The target is thioredoxin.

Target sequence: MSDHIKTVTDASFEQDVINSSKPVLVDFWAEWCGPCRALTPILEEVAATHSKDMTFAKINIDENPQAPAKFGVMSIPTLILFKNGQVEAVKMGLLSKSQLSAFVESNL

Starting minibinder sequence: ESAREVFYRLLRRFVEAARESPELKEFLERIERGELSDDEAFEELLRLMRKYGGASDRDIEAIRRLIRENGVSAEFLGYLIRTQIREVERERQ

Predicted complex (target, then binder):
């Protein structure tokens, strides 16, 4: 497990994401998704910079099918930003470090 | 009801009706073997949803808009179907 990225499951989603006191950026991913794997190191770099202001999380959709269904995820990777238990922003597809940083910083 | 909610509801209905059909099994195998483009997989899914799930023209139109807006891949469609099959089978146990 990365020092800065929390693993979330369907069972923990309410507590870890919905009831979080900080904004939570959730990465929906799967092992069969090449772009998902490419996003991980980028997510780790950005999380290292912003972990005090935002929780960074990953959820594997093969093992945890309820959250992607509930939030209408139709492609991966998908990043969903939650604030106060509500969806604030969605980004789909692989992002560069600069694109991810801009997305995070605009939502602090 | 949002378009995503319509899609998941119809996907469930389709899978419940077709889960043991050779046609659904063959469709999933073609996706896994990479034999279908994204558009081909999407059109086949719609055909099956009409045939097995009784999807209305209105519902199909909503799903077409949703898929166009999101660019859903053949692989993700396969994932959705397999996930629904697992849920249906669990409920029968």

All structures and binding effects described here are computed, not measured in a laboratory.

Step 1. Binder Y8, in helix 1, rests against target A69 and M74 and hydrogen-bonds to the backbone of target V73. What does Y8→Q do?

Prediction: Predicted affinity rises, and this variant becomes the template, the design on which mutations are made until a better one replaces it. Q8 has no lasting contact with the target, so the contacts do not explain the gain.

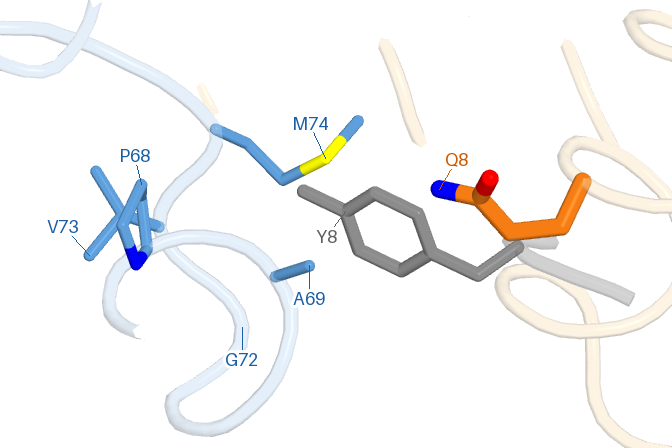
Y8→Q near target A69, V73 and M74, with the old side chain gray, the new one orange and target residues blue. Only one of the repeated predictions is pictured each time, with dashes for its possible hydrogen bonds; the discussion ignores those that don't recur across predictions.

Step 2. Binder F7 in helix 1 and V72 in the loop before helix 5 both lean on target M74. What follows from F7→L/V72→T?

Prediction: Predicted affinity rises sharply, and both mutations join Q8 in the template. L7 still touches target M74, T72 hydrogen-bonds to that residue's backbone, and the backbone of binder N70 gains a hydrogen bond to target S75. Threonine offers a hydroxyl in a valine-like shape, which may anchor the loop, though neither mutation can be credited alone.

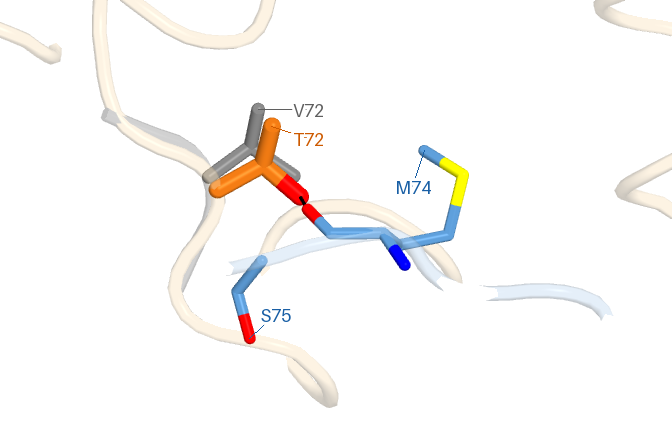
V72→T beside target M74 and S75.

Step 3. Binder G71, in the loop, grazes target S75, while binder E75 in helix 5 lies against target W32. How does G71→I/E75→P fare?

Prediction: Modelled affinity falls, so the template stays. I71 and P75 make much the same contacts as their predecessors. Both restrict the backbone, which might strain the turn into helix 5.

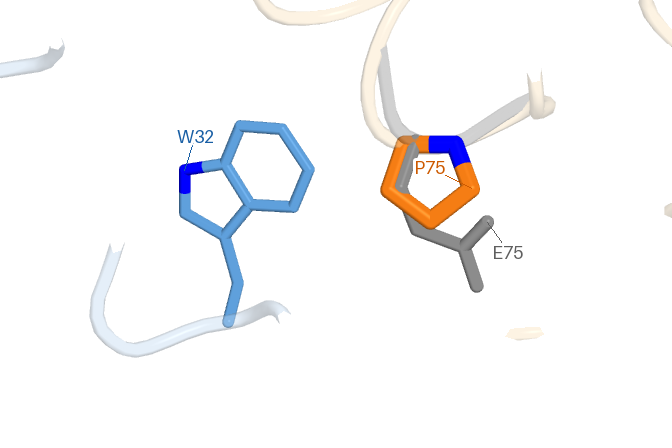
E75→P beside target W32.

Step 4. Binder F76, in helix 5, nestles among target W32, I61, V73, M74, S75 and I76. What happens with F76→L?

Prediction: There is a large fall in predicted affinity, and the mutation is dropped. No reliable bound arrangement emerges. Leucine is also hydrophobic, so this mostly nonpolar patch probably depends on the size and shape of the phenyl ring.

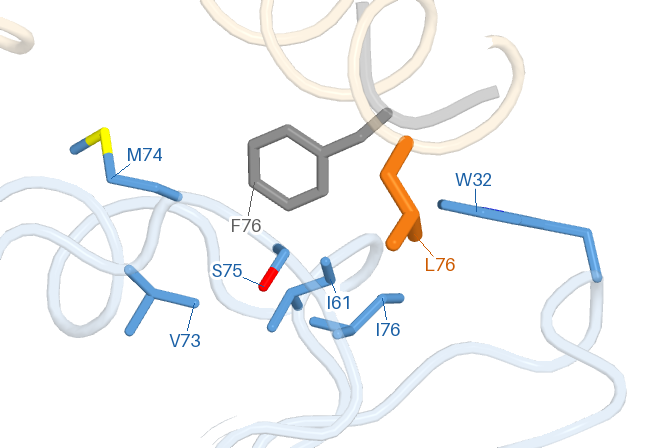
F76→L among target W32, I61, V73, M74 and I76.

Step 5. Binder Y79, also in helix 5, touches target W32, I61 and D62 and hydrogen-bonds to the I61 backbone. What comes of Y79→L?

Prediction: Computed affinity falls steeply, and the template keeps Y79. The binder docks differently, with L79 against target V87 and V90. Leucine lacks both ring and hydroxyl, which may be what holds the original placement.

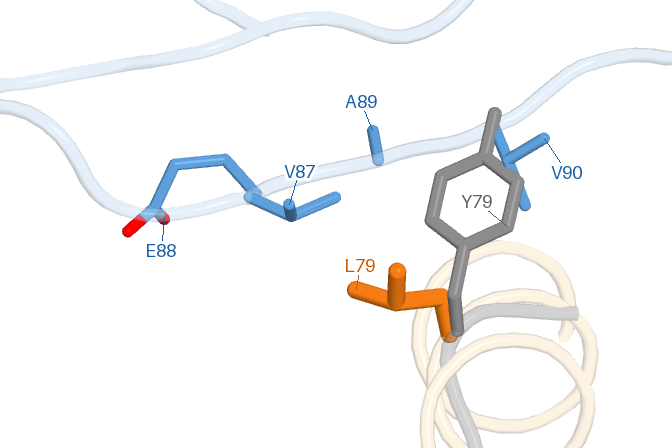
Y79→L near target V87 and V90, with the old binder overlaid on the new pose.

Step 6. Binder L7 sits against target M74. What is the effect of L7→Y?

Prediction: Predicted affinity falls far below the template's, so L7 stays. Y7 still meets target M74, as binder R4 now does, but binder T72 loses its hydrogen bond and F76 loses touch with target V73. The bulkier side chain may push its neighbors out of position.

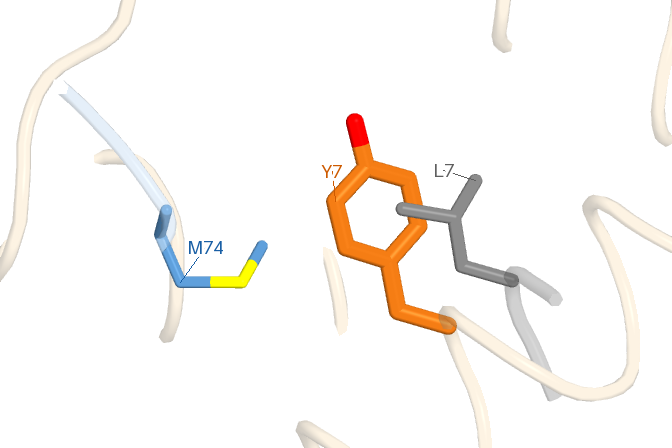
L7→Y beside target M74.

Step 7. Binder E75 touches target W32, and binder F76 fills the adjoining nonpolar patch. What does E75→P/F76→W bring?

Prediction: The pair is set aside after a steep fall in modelled affinity. The binder's placement is too uncertain to read contacts from. A rigid proline next to a larger ring may fit poorly, but this step cannot separate their effects.

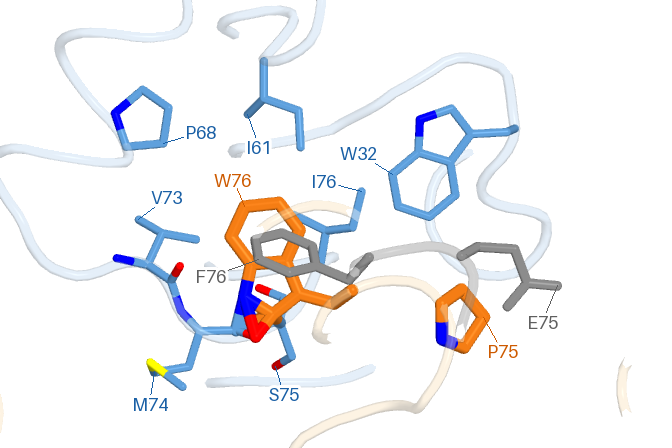
E75→P/F76→W near target W32, I61, V73 and M74.

Step 8. Binder R4, in helix 1, contacts target G72, and binder E75 contacts target W32. How does the design respond to R4→Y/E75→F?

Prediction: Expected affinity falls sharply, and neither mutation is kept. Y4 spreads over target P68, A69, G72 and M74, while F75 remains on target W32. These contacts do not account for the loss, and they show that touching more of the target need not help.

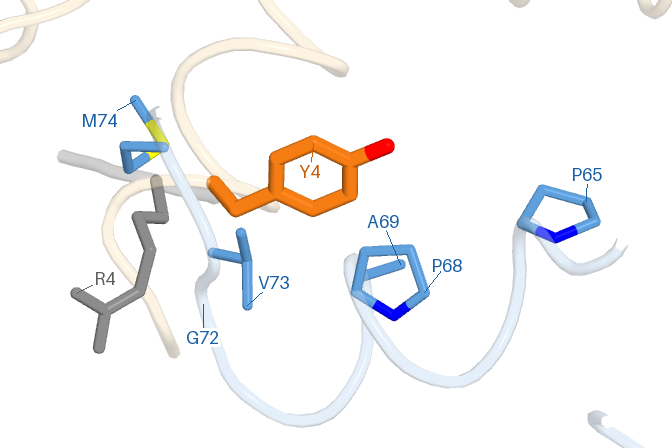
R4→Y near target P68, A69, G72 and M74.

Step 9. Binder N70, in helix 4, touches target M74 and bonds through its backbone to target S75, while binder Y79 spans target W32, I61 and D62. What about N70→V/Y79→I?

Prediction: A large fall in predicted affinity leaves the template unchanged, and the variant has no dependable docking. Both new residues branch close to the backbone, which may suit helices poorly, and isoleucine cannot supply tyrosine's side-chain hydrogen bond.

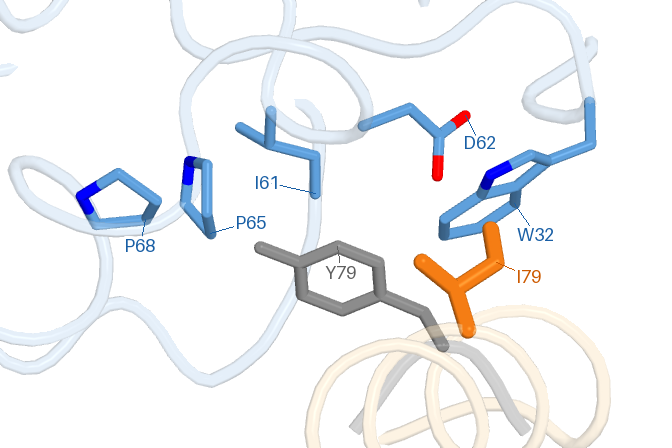
Y79→I near target W32, I61 and D62, with the variant overlaid on the template's pose.

Step 10. Binder L7 touches target M74, and binder T72 hydrogen-bonds to its backbone. Where does L7→F/T72→I lead?

Prediction: Computed affinity falls a long way, and the pair is discarded. F7 keeps the contact with target M74, but I72 only brushes it. Binder L66 and N70 come away from M74 too, and N70 loses its bond to target S75. The missing hydroxyl, the added bulk, or both may unseat this region.

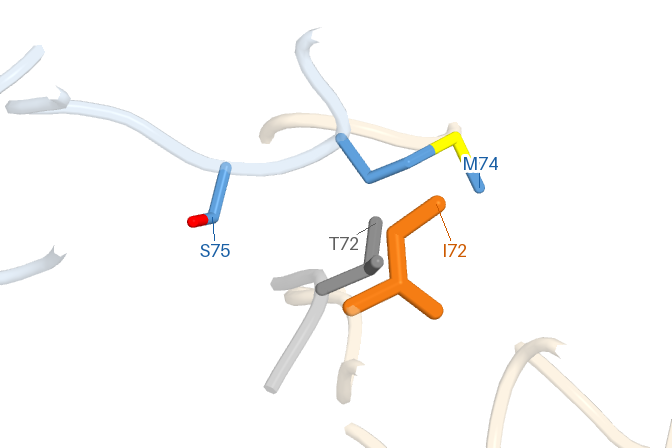
T72→I beside target M74 and S75.

Step 11. Binder F76 lies against target W32, I61 and the stretch from V73 to I76. What does F76→I change?

Prediction: Predicted affinity falls heavily, so F76 stays. As with leucine, the binder has no trustworthy position on the target. A branched aliphatic group seems unable to stand in for the flat ring.

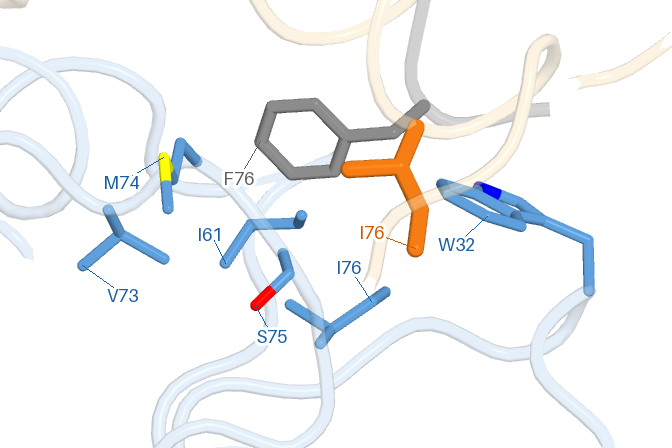
F76→I among target W32, I61, V73, M74 and I76.

Step 12. Binder Y79 contacts target W32 and D62 and both touches and hydrogen-bonds to target I61. What does Y79→I do alone?

Prediction: Modelled affinity falls sharply, and the mutation is rejected. The bound arrangement is again uncertain. This change is enough for a loss like that in step 9, plausibly because it removes ring packing and a hydrogen bond at once.

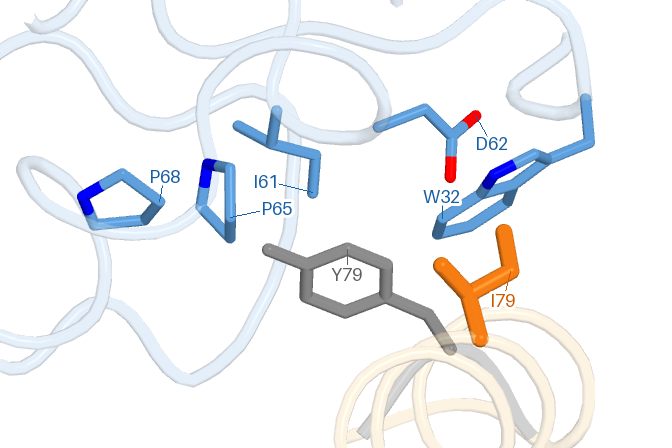
Y79→I by target W32, I61 and D62, with the variant placed in the template's pose.

Step 13. Binder L7 and F76 both touch target M74, with F76 also covering the surrounding patch. What results from L7→I/F76→V?

Prediction: The fall in expected affinity is large, and the template stands. No clear binding mode appears. Valine probably leaves the F76 site underfilled, in line with steps 4 and 11, while the effect of I7 remains unknown.

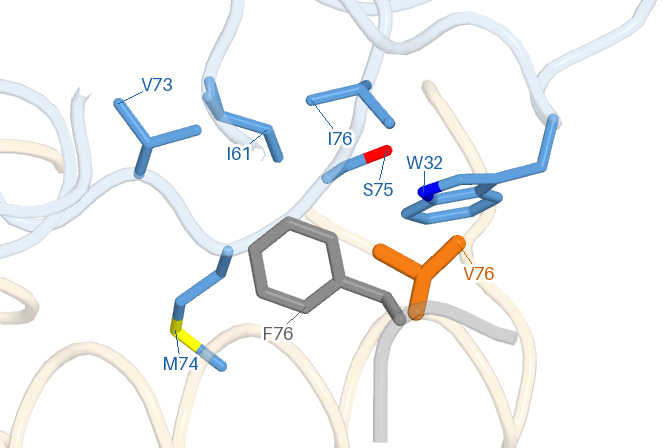
F76→V among target W32, I61, V73, M74 and I76.

Step 14. Binder T72 hydrogen-bonds to the backbone of target M74. How does T72→I fare by itself?

Prediction: Predicted affinity falls steeply, and T72 is retained. I72 only skims target M74. Binder L66 loses its contact with that residue, N70 its bond to target S75, and F76 its contact with target W32. This suggests that a small hydroxyl-bearing side chain, paired with the target's backbone, helps seat the wider interface.

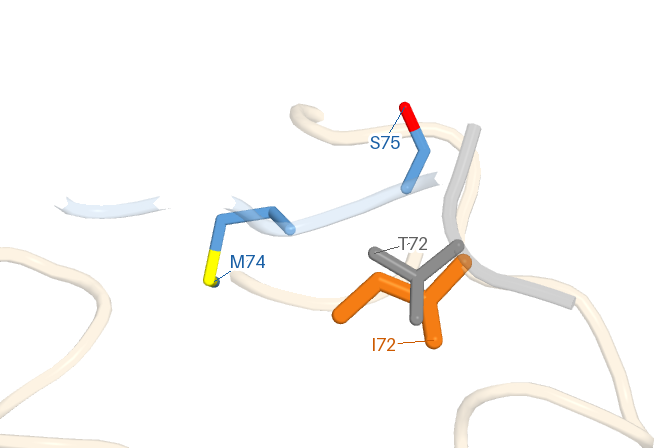
T72→I next to target M74 and S75.

Step 15. Binder F76 meets its patch, which includes target W32 and M74, through packing alone. What happens with just F76→W?

Prediction: Computed affinity falls greatly, so the template keeps phenylalanine. W76 gains a hydrogen bond to the target M74 backbone but loses target W32. Binder R4 shifts from target G72 to M74, binder L7 leaves M74, and N70 loses its bond to target S75. The larger ring appears to fit only by displacing its neighbors.

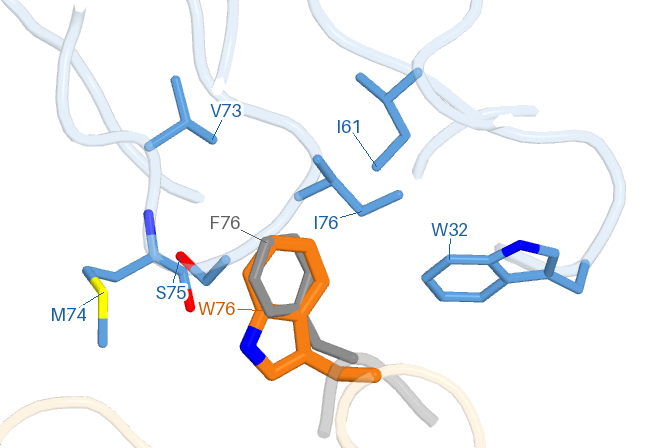
F76→W among target W32, I61, M74 and S75.

Step 16. Binder E69, in helix 4, lightly touches target M92, and binder Y79 rests on target W32, I61 and D62. What does E69→D/Y79→A do?

Prediction: Predicted affinity falls, and neither mutation carries forward. The binder takes a different position, with A79 on target A89 and V90 and D69 making no stable contact. Losing tyrosine probably causes the move, but the contacts do not explain why the fall is smaller than with L79 or I79.

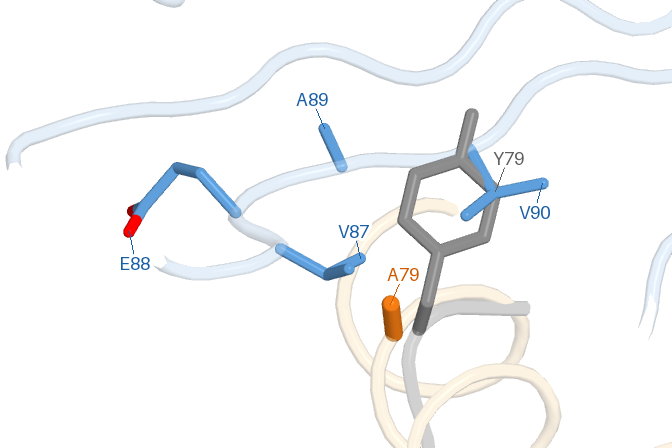
Y79→A near target A89 and V90, with the old binder overlaid on the new pose.

Step 17. Binder E75 and F76 share target W32, and F76 also reaches target I61 and V73 through I76. What follows from E75→D/F76→Y?

Prediction: Modelled affinity falls far, leaving the template as it is. Both residues keep their packing partners, and Y76 adds a hydrogen bond to the target V73 backbone, so the contacts give no clear cause. Burying a hydroxyl may cost more than that bond returns, or the shorter D75 may contribute.

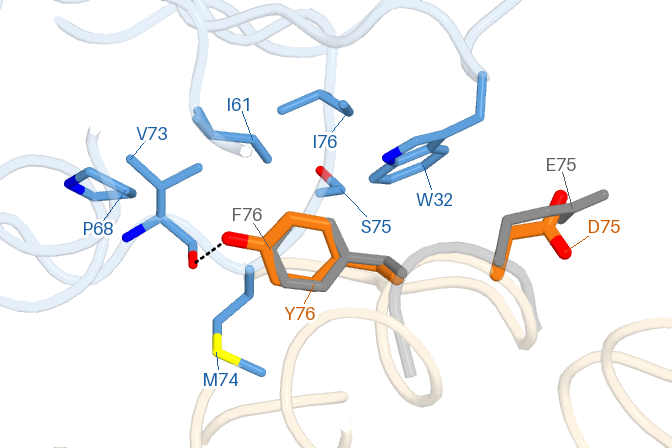
E75→D/F76→Y near target W32, I61, V73 and M74.

Step 18. Binder G53, in helix 3, has no persistent target contact, while binder T72 bonds to the backbone of target M74. What comes of G53→A/T72→P?

Prediction: A sharp fall in predicted affinity rules the pair out. A53 makes no lasting contact either, P72 hardly reaches target M74, and binder L66 loses it. Proline cannot donate a hydrogen bond, a likely reason given step 14, although A53 could also play a part.

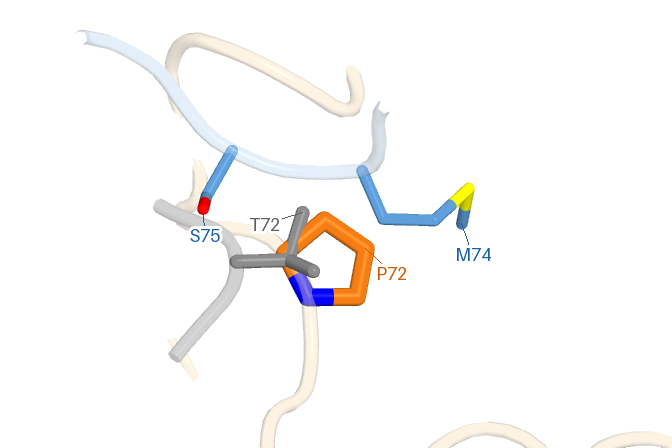
T72→P beside target M74 and S75.

Step 19. Binder N70 lies against target M74, with its backbone bonded to target S75. What is the effect of N70→D?

Prediction: Expected affinity falls, and N70 stays. D70 preserves both interactions, so the contacts leave the result unexplained. One possibility is the cost of partly burying a negative charge beside methionine.

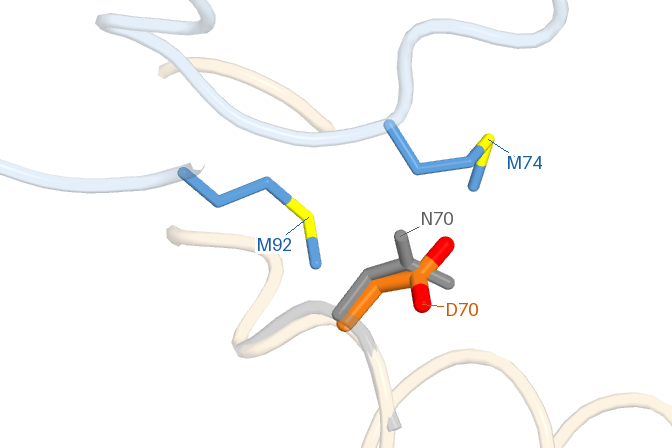
N70→D near target M74 and M92.

The best design overall is the template from step 2, carrying F7→L/Y8→Q/V72→T. Its predicted affinity is far above that of the start, and its interface is modelled with confidence.

Final sequence: ESAREVLQRLLRRFVEAARESPELKEFLERIERGELSDDEAFEELLRLMRKYGGASDRDIEAIRRLIRENGTSAEFLGYLIRTQIREVERERQ

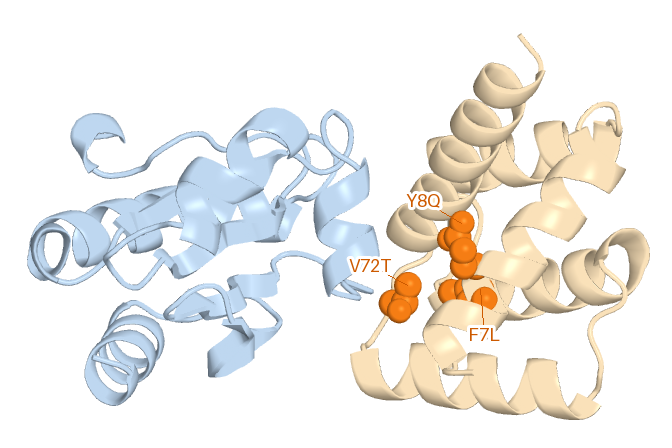
The final complex, with the target pale blue, the binder pale orange and the side chains that differ from the start as orange spheres.

The predictions favor a binder with two aromatic anchors on helix 5. Phenylalanine at position 76 fits the patch formed by target W32, I61 and V73 through I76, and tyrosine at 79 combines packing with a hydrogen bond to the target I61 backbone. Alongside them, binder E75 touches target W32, and binder R82, which no step varies, forms a salt bridge with target D62.

Around target M74, the predictions favor threonine at binder position 72 to bond with the backbone, neutral asparagine at 70, and leucine at 7, with binder L66 adding nonpolar packing. At binder position 8, glutamine is preferred to tyrosine.

They argue against aliphatic residues or tryptophan at binder position 76, aliphatic residues at 79, tyrosine at 7, aspartate at 70 and loss of the hydroxyl at 72. Prolines at 72 or 75, tyrosine at 76 and aromatics at 4 and 75 also fare poorly, though each is seen only in a pair of mutations. An added contact or hydrogen bond is not expected to help if it disturbs the fit of binder T72, F76 and Y79.